Mutational analysis of a minibinder against a bacterial nucleotidyl transferase domain

The binder covers a surface where a helix bearing leucines and basic side chains lies beside loops and an acidic strand position. The target is a bacterial polymerase nucleotidyl transferase domain-containing protein, and the binder has 89 residues. Nothing is assayed here: all structures and effects on binding are model predictions.

Target sequence: MDLEALRTRREAILSLCARHGAVRVRVFGSVARGEARGDSDLDLLVVFEEGRTLLDHARLKLALEGLLGVRVDVVSERGLAPRLREQVLREAIPL

Starting binder: SAKEELKALYDIVLKLLEENKNNKQLAYKLARMLRILEKLIKSKNIDKKFDKVAPLFDIYFPYGEDDPEDPVEIITEEQFEKLEKVVNE

Predicted structure:
């Protein structure tokens, strides 16, 4: 799945994220770099609302995978390891 | 399903372990969590066990960025013991 295909589903993705308490949805990784292949994972960077849990994170991942038919890595911005944070934030683009 | 949710959680924790290999205390906790999740996924009574453990996953997933020698408080030793007790029932 490439970025253009992903963006045709933008509103569905944002709505699903919001239902699970996730906002500020961005794309990073191979899709953001224009390097995605047909079987590439989708990397999404989100901000979870206060009070959301690891289980909320897992449920969002499942819901997005069901919607999009590809493996989705949902990454919490607050959960980024310090050494990865600058790289991911620089690369990340709005959906 | 409980099994699908636990597998998704496993994938998240595995990714975090891969990203944090150089933080030994965090990596130990993440690896221990993966073992718990693996046992839950294989359990005959997965639905009942999931009902018992789900509240124990009501934690944030913070990194120990402000104090790199303090393990990330994703789960306490007390919570690990409760999870392991349920898994081993």
């Amino acid at each position: 799945m490439d970025l253009e295909a992903l963006r045709t589903r933008r509103e569905a993705i944002l709505s699903l994220c919001a239902r699970h308490g996730a906002v500020r949805v961005r794309v990073f990784g191979s899709v953001a770099r224009g390097e995605a292949r047909g079987d590439s994972d989708l990397d999404l960077l989100v901000v979870f609302e206060e009070g959301r849990t690891l289980l909320d994170h897992a449920r969002l991942k499942l819901a997005l995978e069901g919607l999009l038919g590809v493996r989705v890595d949902v990454v919490s911005e607050r959960g980024l390891a310090p050494r990865l944070r600058e790289q991911v934030l620089r690369e990340a683009i709005p959906l | 399903s409980a099994k699908e949710e636990l597998k998704a959680l496993y994938d998240i924790v595995l990714k975090l372990l891969e990203e944090n290999k150089n933080n030994k205390q965090l990596a130990y906790k993440l690896a221990r969590m993966l073992r718990i999740l693996e046992k839950l996924i294989k359990s005959k009574n997965i639905d009942k066990k999931f009902d018992k453990v789900a509240p124990l996953f009501d934690i944030y997933f913070p990194y120990g960025e402000d104090d790199p020698e303090d393990p990330v408080e994703i789960i306490t030793e007390e919570q690990f013991e409760k999870l392991e007790k349920v898994v081993n029932e």

Initially, binder helix 1 lies along target L54, H57, A58, R59, K61 and L62, while a binder loop reaches target R52, L54 and G79. Each candidate is made from, and compared with, the best design so far, called the baseline. All mutations are in the binder.

1. A8D/F57W replaces a helix 1 alanine set against target A58, K61 and L62, and a loop phenylalanine that grazes target T53, L54 and L55. According to the structural model, the pair greatly decreases binding. No reliable pose emerges. Burying a carboxylate in a space that fits a methyl group is a plausible cause, although the bulky tryptophan may contribute.

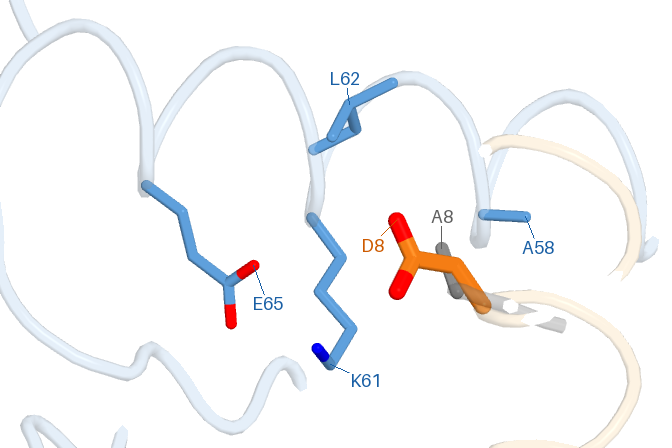
A8D beside target A58, K61 and L62, with the old side chain gray, the new one orange and target residues blue. These views use one predicted model apiece and draw its polar contacts as dashes; only those that persist from model to model count as bonds in the text.

2. A54R/E65F alters two marginal contacts, from helix 3 to target L55 and from the loop to target R78. The variant's predicted binding parallels the baseline, which stays. Binder F65 meets target G79 and binder L9 gains target L55, but the new arginine approaches target R59. Charge repulsion may cancel the added packing.

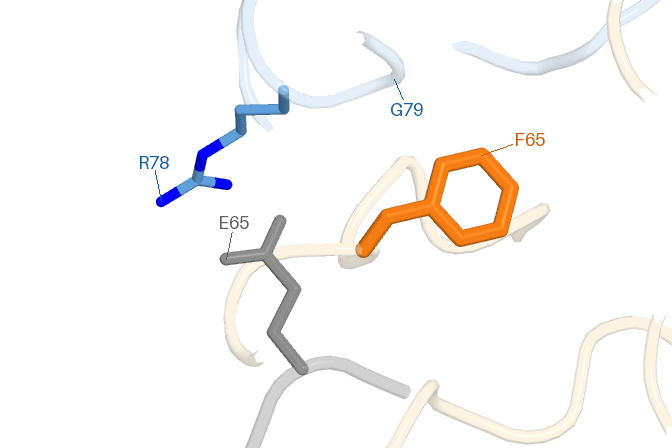
E65F near target R78 and G79, with the old binder laid onto the new pose.

3. K15R/E19D changes a helix 1 lysine salt-bridged to target D73 and a glutamate resting on target L84. Compared with the baseline, it produces tighter predicted binding and is carried forward. Binder R15 bridges both target D43 and D73, binder D19 keeps the leucine contact, and binder F61 gains target F48, S76 and R78. The broad guanidinium group probably suits the paired carboxylates, though neither mutation is tested alone.

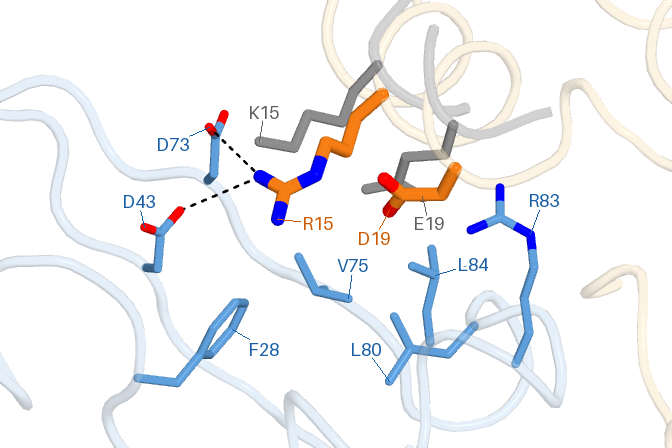
K15R/E19D with target D43, D73, V75 and L84.

4. E5L/D58N replaces a helix 1 glutamate that pairs with target R59 and touches L62, and a loop aspartate skimming target T53. Were the binder to take on both, the expected result would be essentially no change, so the baseline stands. Binder L5 lies against target A58, R59 and L62, and binder N58 hydrogen-bonds to target T53. These gains may offset the lost salt bridge and reduced packing by binder I59 and F61.

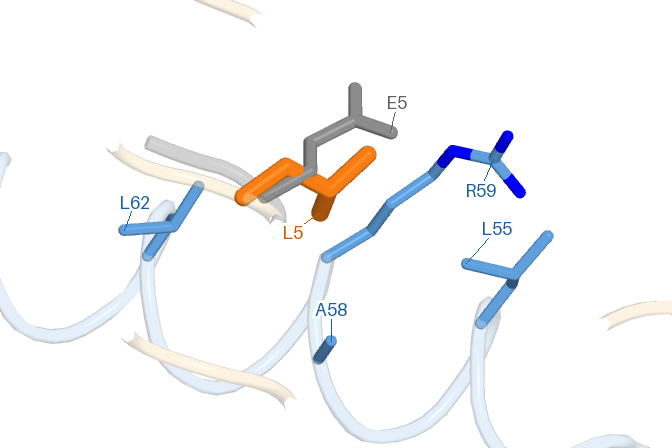
E5L among target L55, A58, R59 and L62.

5. R15Q/E69R exchanges the arginine bridging target D43 and D73, and a loop glutamate lying on target P82. If these mutations are made, binding is likely to be poorer in the model. Neither new side chain holds a steady contact. Neutral glutamine cannot form the salt bridges, a likely cost that cannot be separated from the charge reversal at position 69.

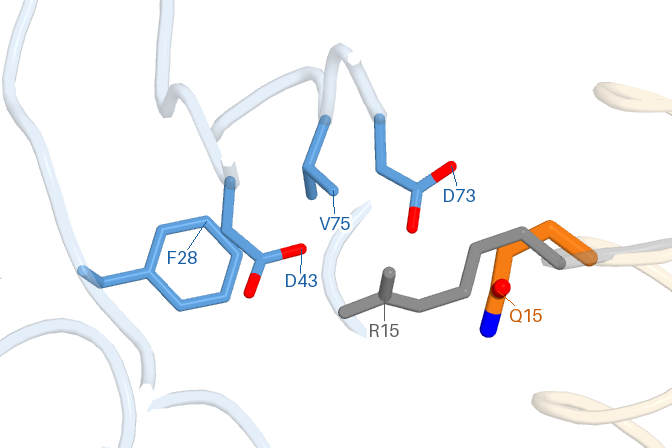
R15Q with target F28, D43, D73 and V75.

6. L9Y/Y63M changes a helix 1 leucine touching target L54 and A58, and a loop tyrosine that contacts target R78, L80, A81 and P82, with a backbone hydrogen bond to R78. According to the model, binding decreases sharply. Binder Y9 keeps only target L54, while binder M63 sits by target T53, L54 and H57. Crowding at position 9, displacement of the loop or both could be responsible.

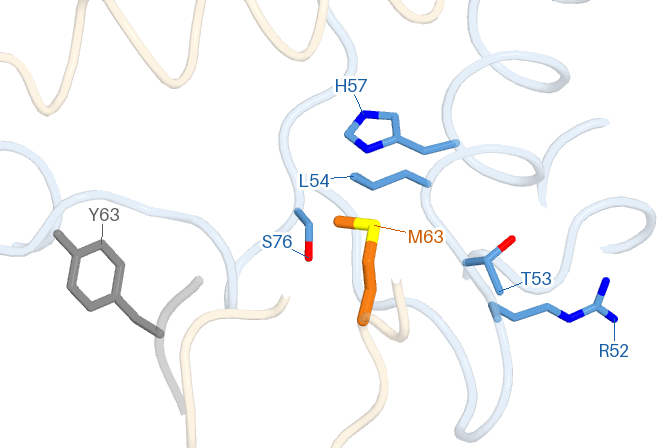
Y63M near target T53, L54 and H57, with the old binder laid onto the new pose.

7. E5L/D19R replaces the glutamate paired with target R59 and the aspartate resting on target L84. This variant's computed binding matches the baseline, and it is not retained. Binder R19 forms a salt bridge to target D73, while binder R15 trades target D43 for D41 and nears the like-charged target R71. The charge pairs appear to be rearranged without net benefit.

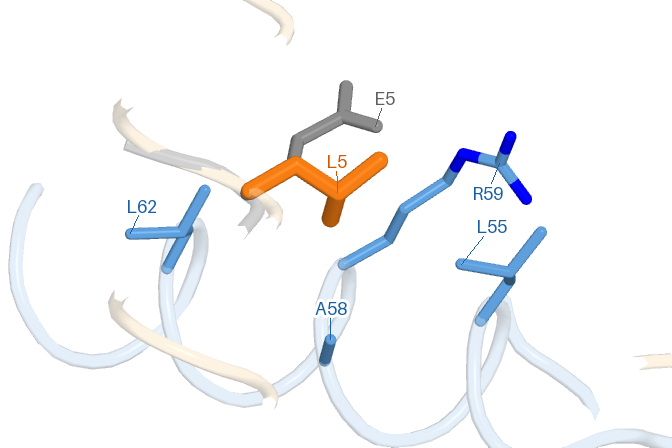
E5L beside target A58, R59 and L62.

8. Y63W/G64W alters the tyrosine bonded to the backbone of target R78 and an adjacent glycine with no stable contact. Relative to the baseline, the pair produces roughly equivalent predicted binding and is set aside. Binder W63 only brushes target S76 and R78, and binder F61 loses some packing. Binder W64 settles on target G79, which may compensate.

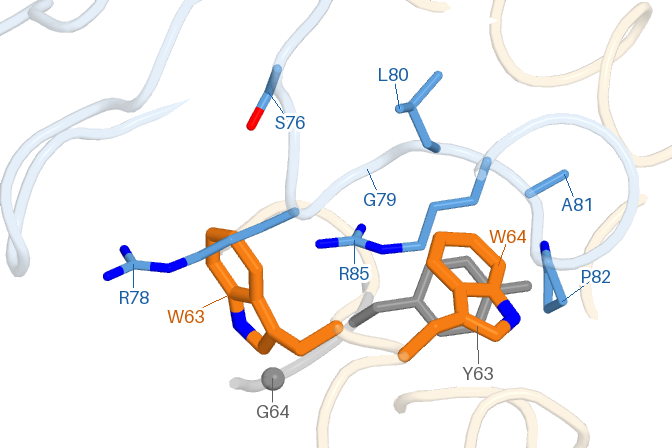
Y63W/G64W with target S76, R78, G79 and P82.

9. F57Y/D58N changes neighboring loop residues, one resting on target L55 and the other grazing target T53. Were the binder to adopt them, modelled binding would be about unchanged, leaving the baseline in place. Binder N58 hydrogen-bonds to target T53 and contacts L55, whereas binder Y57 makes only glancing contact. A small gain may balance a small loss.

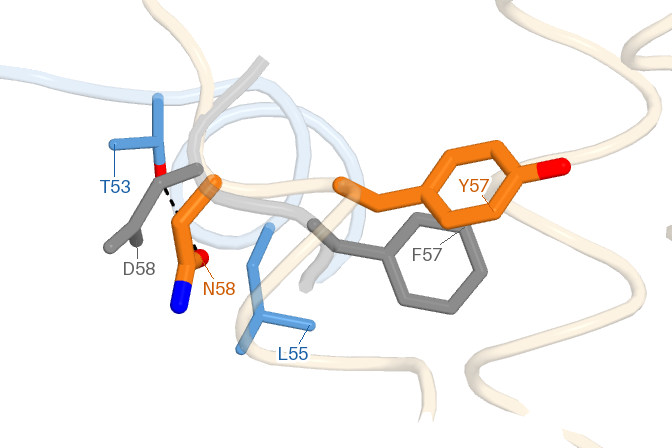
F57Y/D58N beside target T53 and L55.

10. E5W/I12L replaces the glutamate paired with target R59 and a helix 1 isoleucine seated against target H57, A58 and K61. If both are made, binding is expected to be far poorer. The model cannot place the binder with confidence. Since leucine is tolerated at position 5, losing that salt bridge is an unlikely sole cause; tryptophan's bulk or the altered branching at position 12 may disturb the fit.

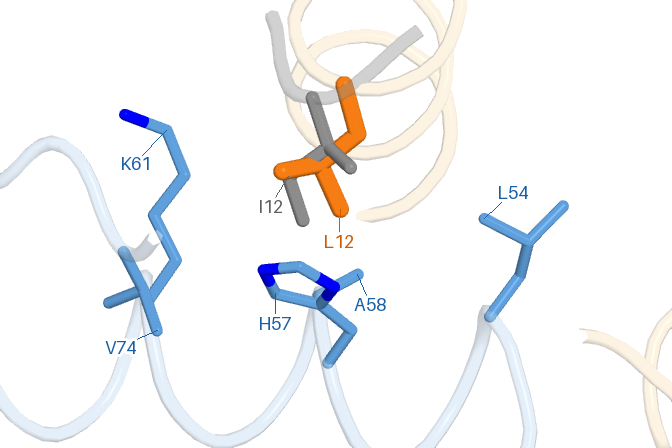
I12L among target L54, H57, A58 and K61.

11. D11N/Y63Q changes a helix 1 aspartate that touches target K61 and pairs with R71, along with the tyrosine bonded to target R78. The structural model indicates that binding decreases. Binder N11 loses the salt bridge, and binder Q63 contacts target F48 in place of the tyrosine's partners. Both the missing charge and the missing ring may matter.

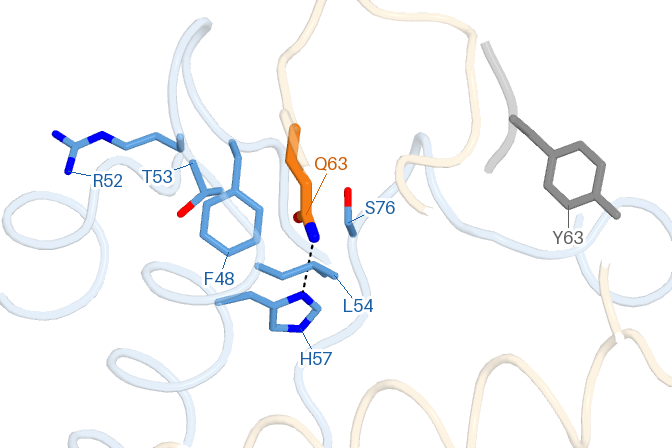
Y63Q near target F48, R52 and S76, with the old binder laid onto the new pose.

12. I12V/K21R shortens the isoleucine against target H57, A58 and K61, and swaps a loop lysine that has no steady partner. The variant's predicted binding outperforms the baseline, and it becomes the new baseline. Binder V12 keeps target H57 and A58, while binder R21 remains unengaged. Binder R15, D19 and Y63 gain target V75, L80 and G79, respectively. The smaller, still β-branched valine may let the helix settle differently, although its effect is not isolated.

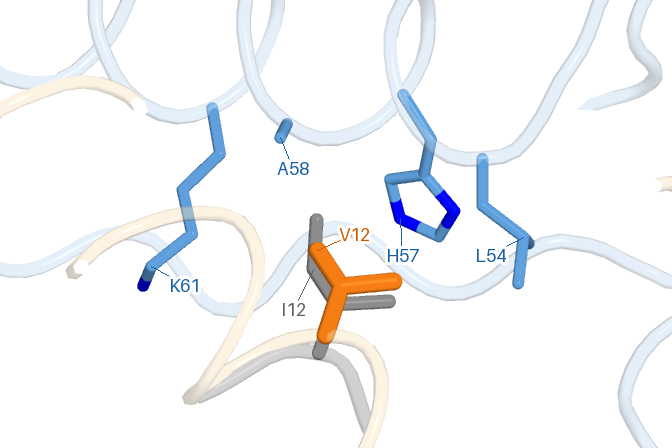
I12V with target L54, H57, A58 and K61.

13. D58N/D67R replaces two loop aspartates, the first skimming target T53 and the second lacking a stable contact. Compared with the baseline, it produces looser computed binding. Binder N58 rests on target T53, R67 finds no partner, and binder L16 and F61 lose packing. D58N appears in two neutral candidates, so suspicion falls on D67R or the changed baseline, but the direct contacts do not explain the result.

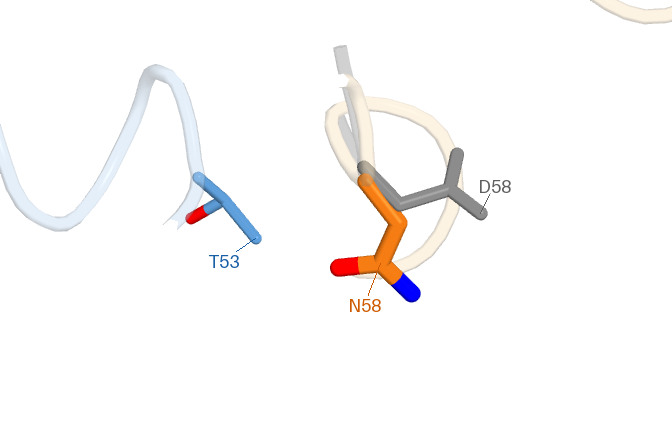
D58N beside target T53.

14. F57L/D58E alters the phenylalanine on target L55 and the aspartate near target T53. Were the binder to carry both, no appreciable change in binding would be predicted, and the baseline is kept. Both new side chains touch the target only lightly, suggesting that these positions contribute little.

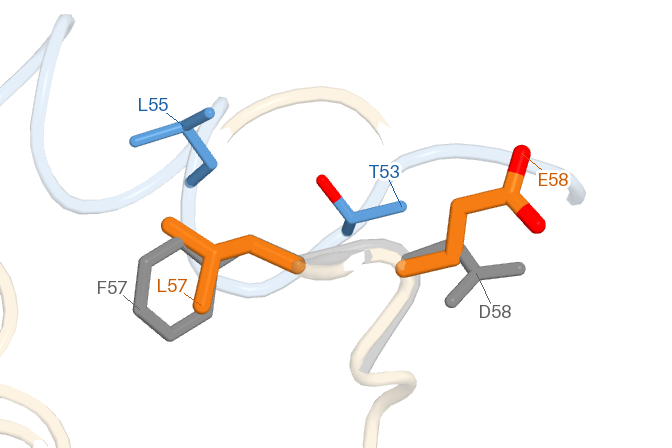
F57L/D58E with target T53 and L55.

15. A8M/L9Q changes the alanine against target A58 and the leucine against target L54 and A58. If the pair is introduced, predicted binding is much poorer. No dependable pose is found. Methionine may be too long for this close approach between helices, and glutamine would put a polar amide on a nonpolar patch.

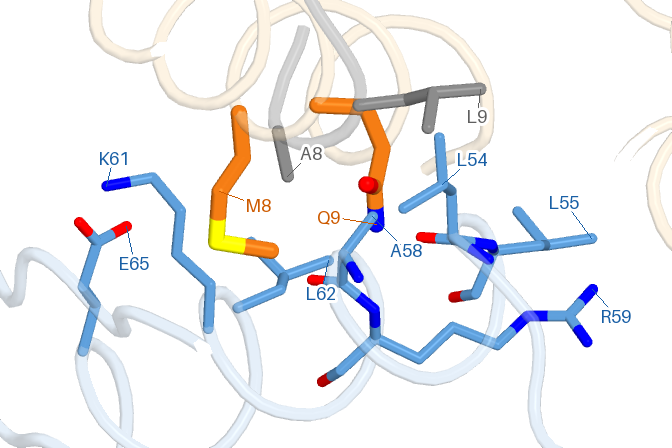
A8M/L9Q near target L54, A58 and L62, with the variant laid onto the earlier design's pose.

16. F61V/P62Q replaces a loop phenylalanine nestled among target F48, T53, L54, H57, S76 and R78, and a proline on target G79. According to the model, these mutations decrease binding. Binder V61 merely grazes target R78 and G79, binder Q62 meets target R78, and binder N20 loses its hydrogen bond to target G79. Valine probably cannot fill the ring's space, and removing proline may loosen the loop.

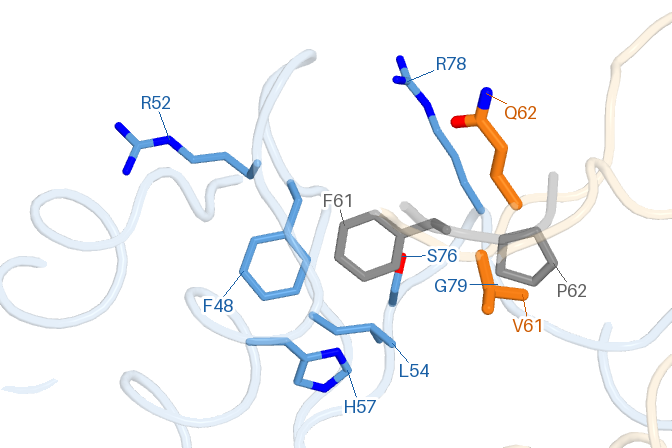
F61V/P62Q among target F48, L54, H57, R78 and G79.

17. I59L/Y63R changes two loop residues whose backbones hydrogen-bond to those of target L54 and R78, respectively. The variant's modelled binding underperforms the baseline. Both bonds disappear: binder L59 only brushes target T53, and binder R63 contacts only target R78. The original side chains may position the loop for backbone pairing, and arginine beside arginine could add repulsion.

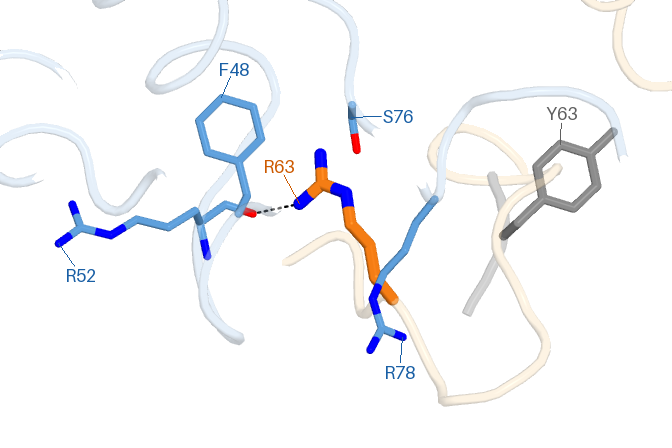
Y63R near target F48, S76 and R78, with the old binder laid onto the new pose.

18. F57N/F61M replaces the ring on target L55 and the ring between target F48, L54 and R78. Against the baseline, it produces weaker predicted binding. Binder N57 makes only slight contact, binder M61 keeps target F48 and L54 but loses S76 and R78, and binder Y63 loses its backbone bond. Flexible methionine may span this site less well than phenylalanine, though the polar asparagine could share the cost.

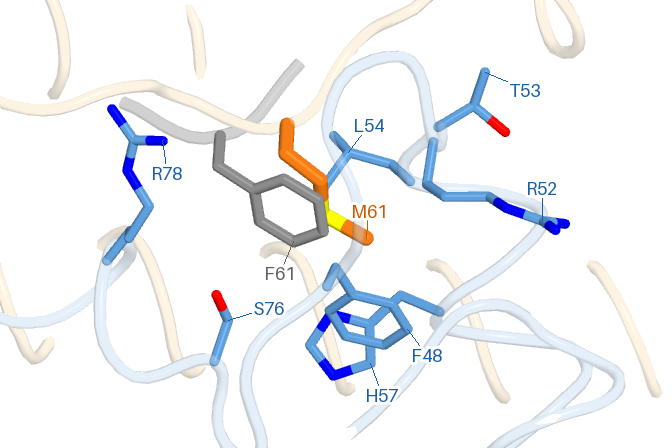
F61M with target F48, L54, H57, S76 and R78.

The best design overall is candidate 12, which carries I12V/K15R/E19D/K21R. It is predicted to bind far better than the starting binder, with a confidently modelled interface.

Final binder: SAKEELKALYDVVLRLLEDNRNNKQLAYKLARMLRILEKLIKSKNIDKKFDKVAPLFDIYFPYGEDDPEDPVEIITEEQFEKLEKVVNE

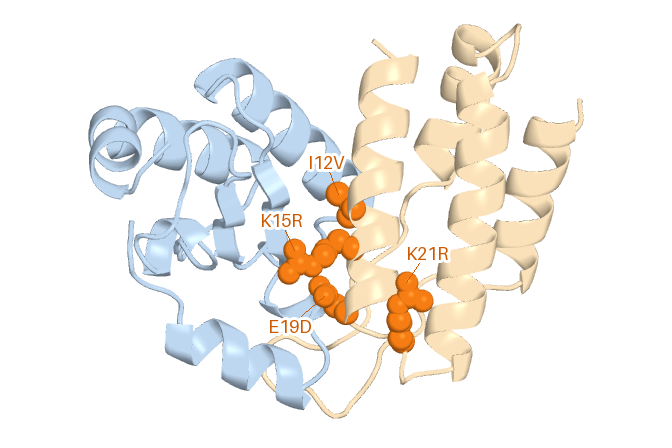
The final complex, with the target pale blue, the binder pale orange and side chains that differ from the start as orange spheres.

The predictions favor a binder whose first helix presents compact nonpolar side chains to target L54, H57 and A58: alanine at position 8, leucine at 9 and valine at 12. Around these, they favor complementary charges, particularly binder R15 facing target D73 and probably binder D11 facing target R71. The salt bridge from binder E5 appears replaceable by leucine packing.

In the binder loop, the predictions favor phenylalanine at 61 among target F48, L54 and R78, with I59, P62 and Y63 supporting backbone hydrogen bonds to target L54 and R78. Binder positions 57 and 58 accept several substitutions without evident gain. Because mutations come in pairs, individual roles remain inferences. With that caveat, the predictions argue against bulky or polar residues at 8 and 9, combining tryptophan at 5 with leucine at 12, neutralizing 11 or 15, and giving up the aromatic rings at 61 and 63.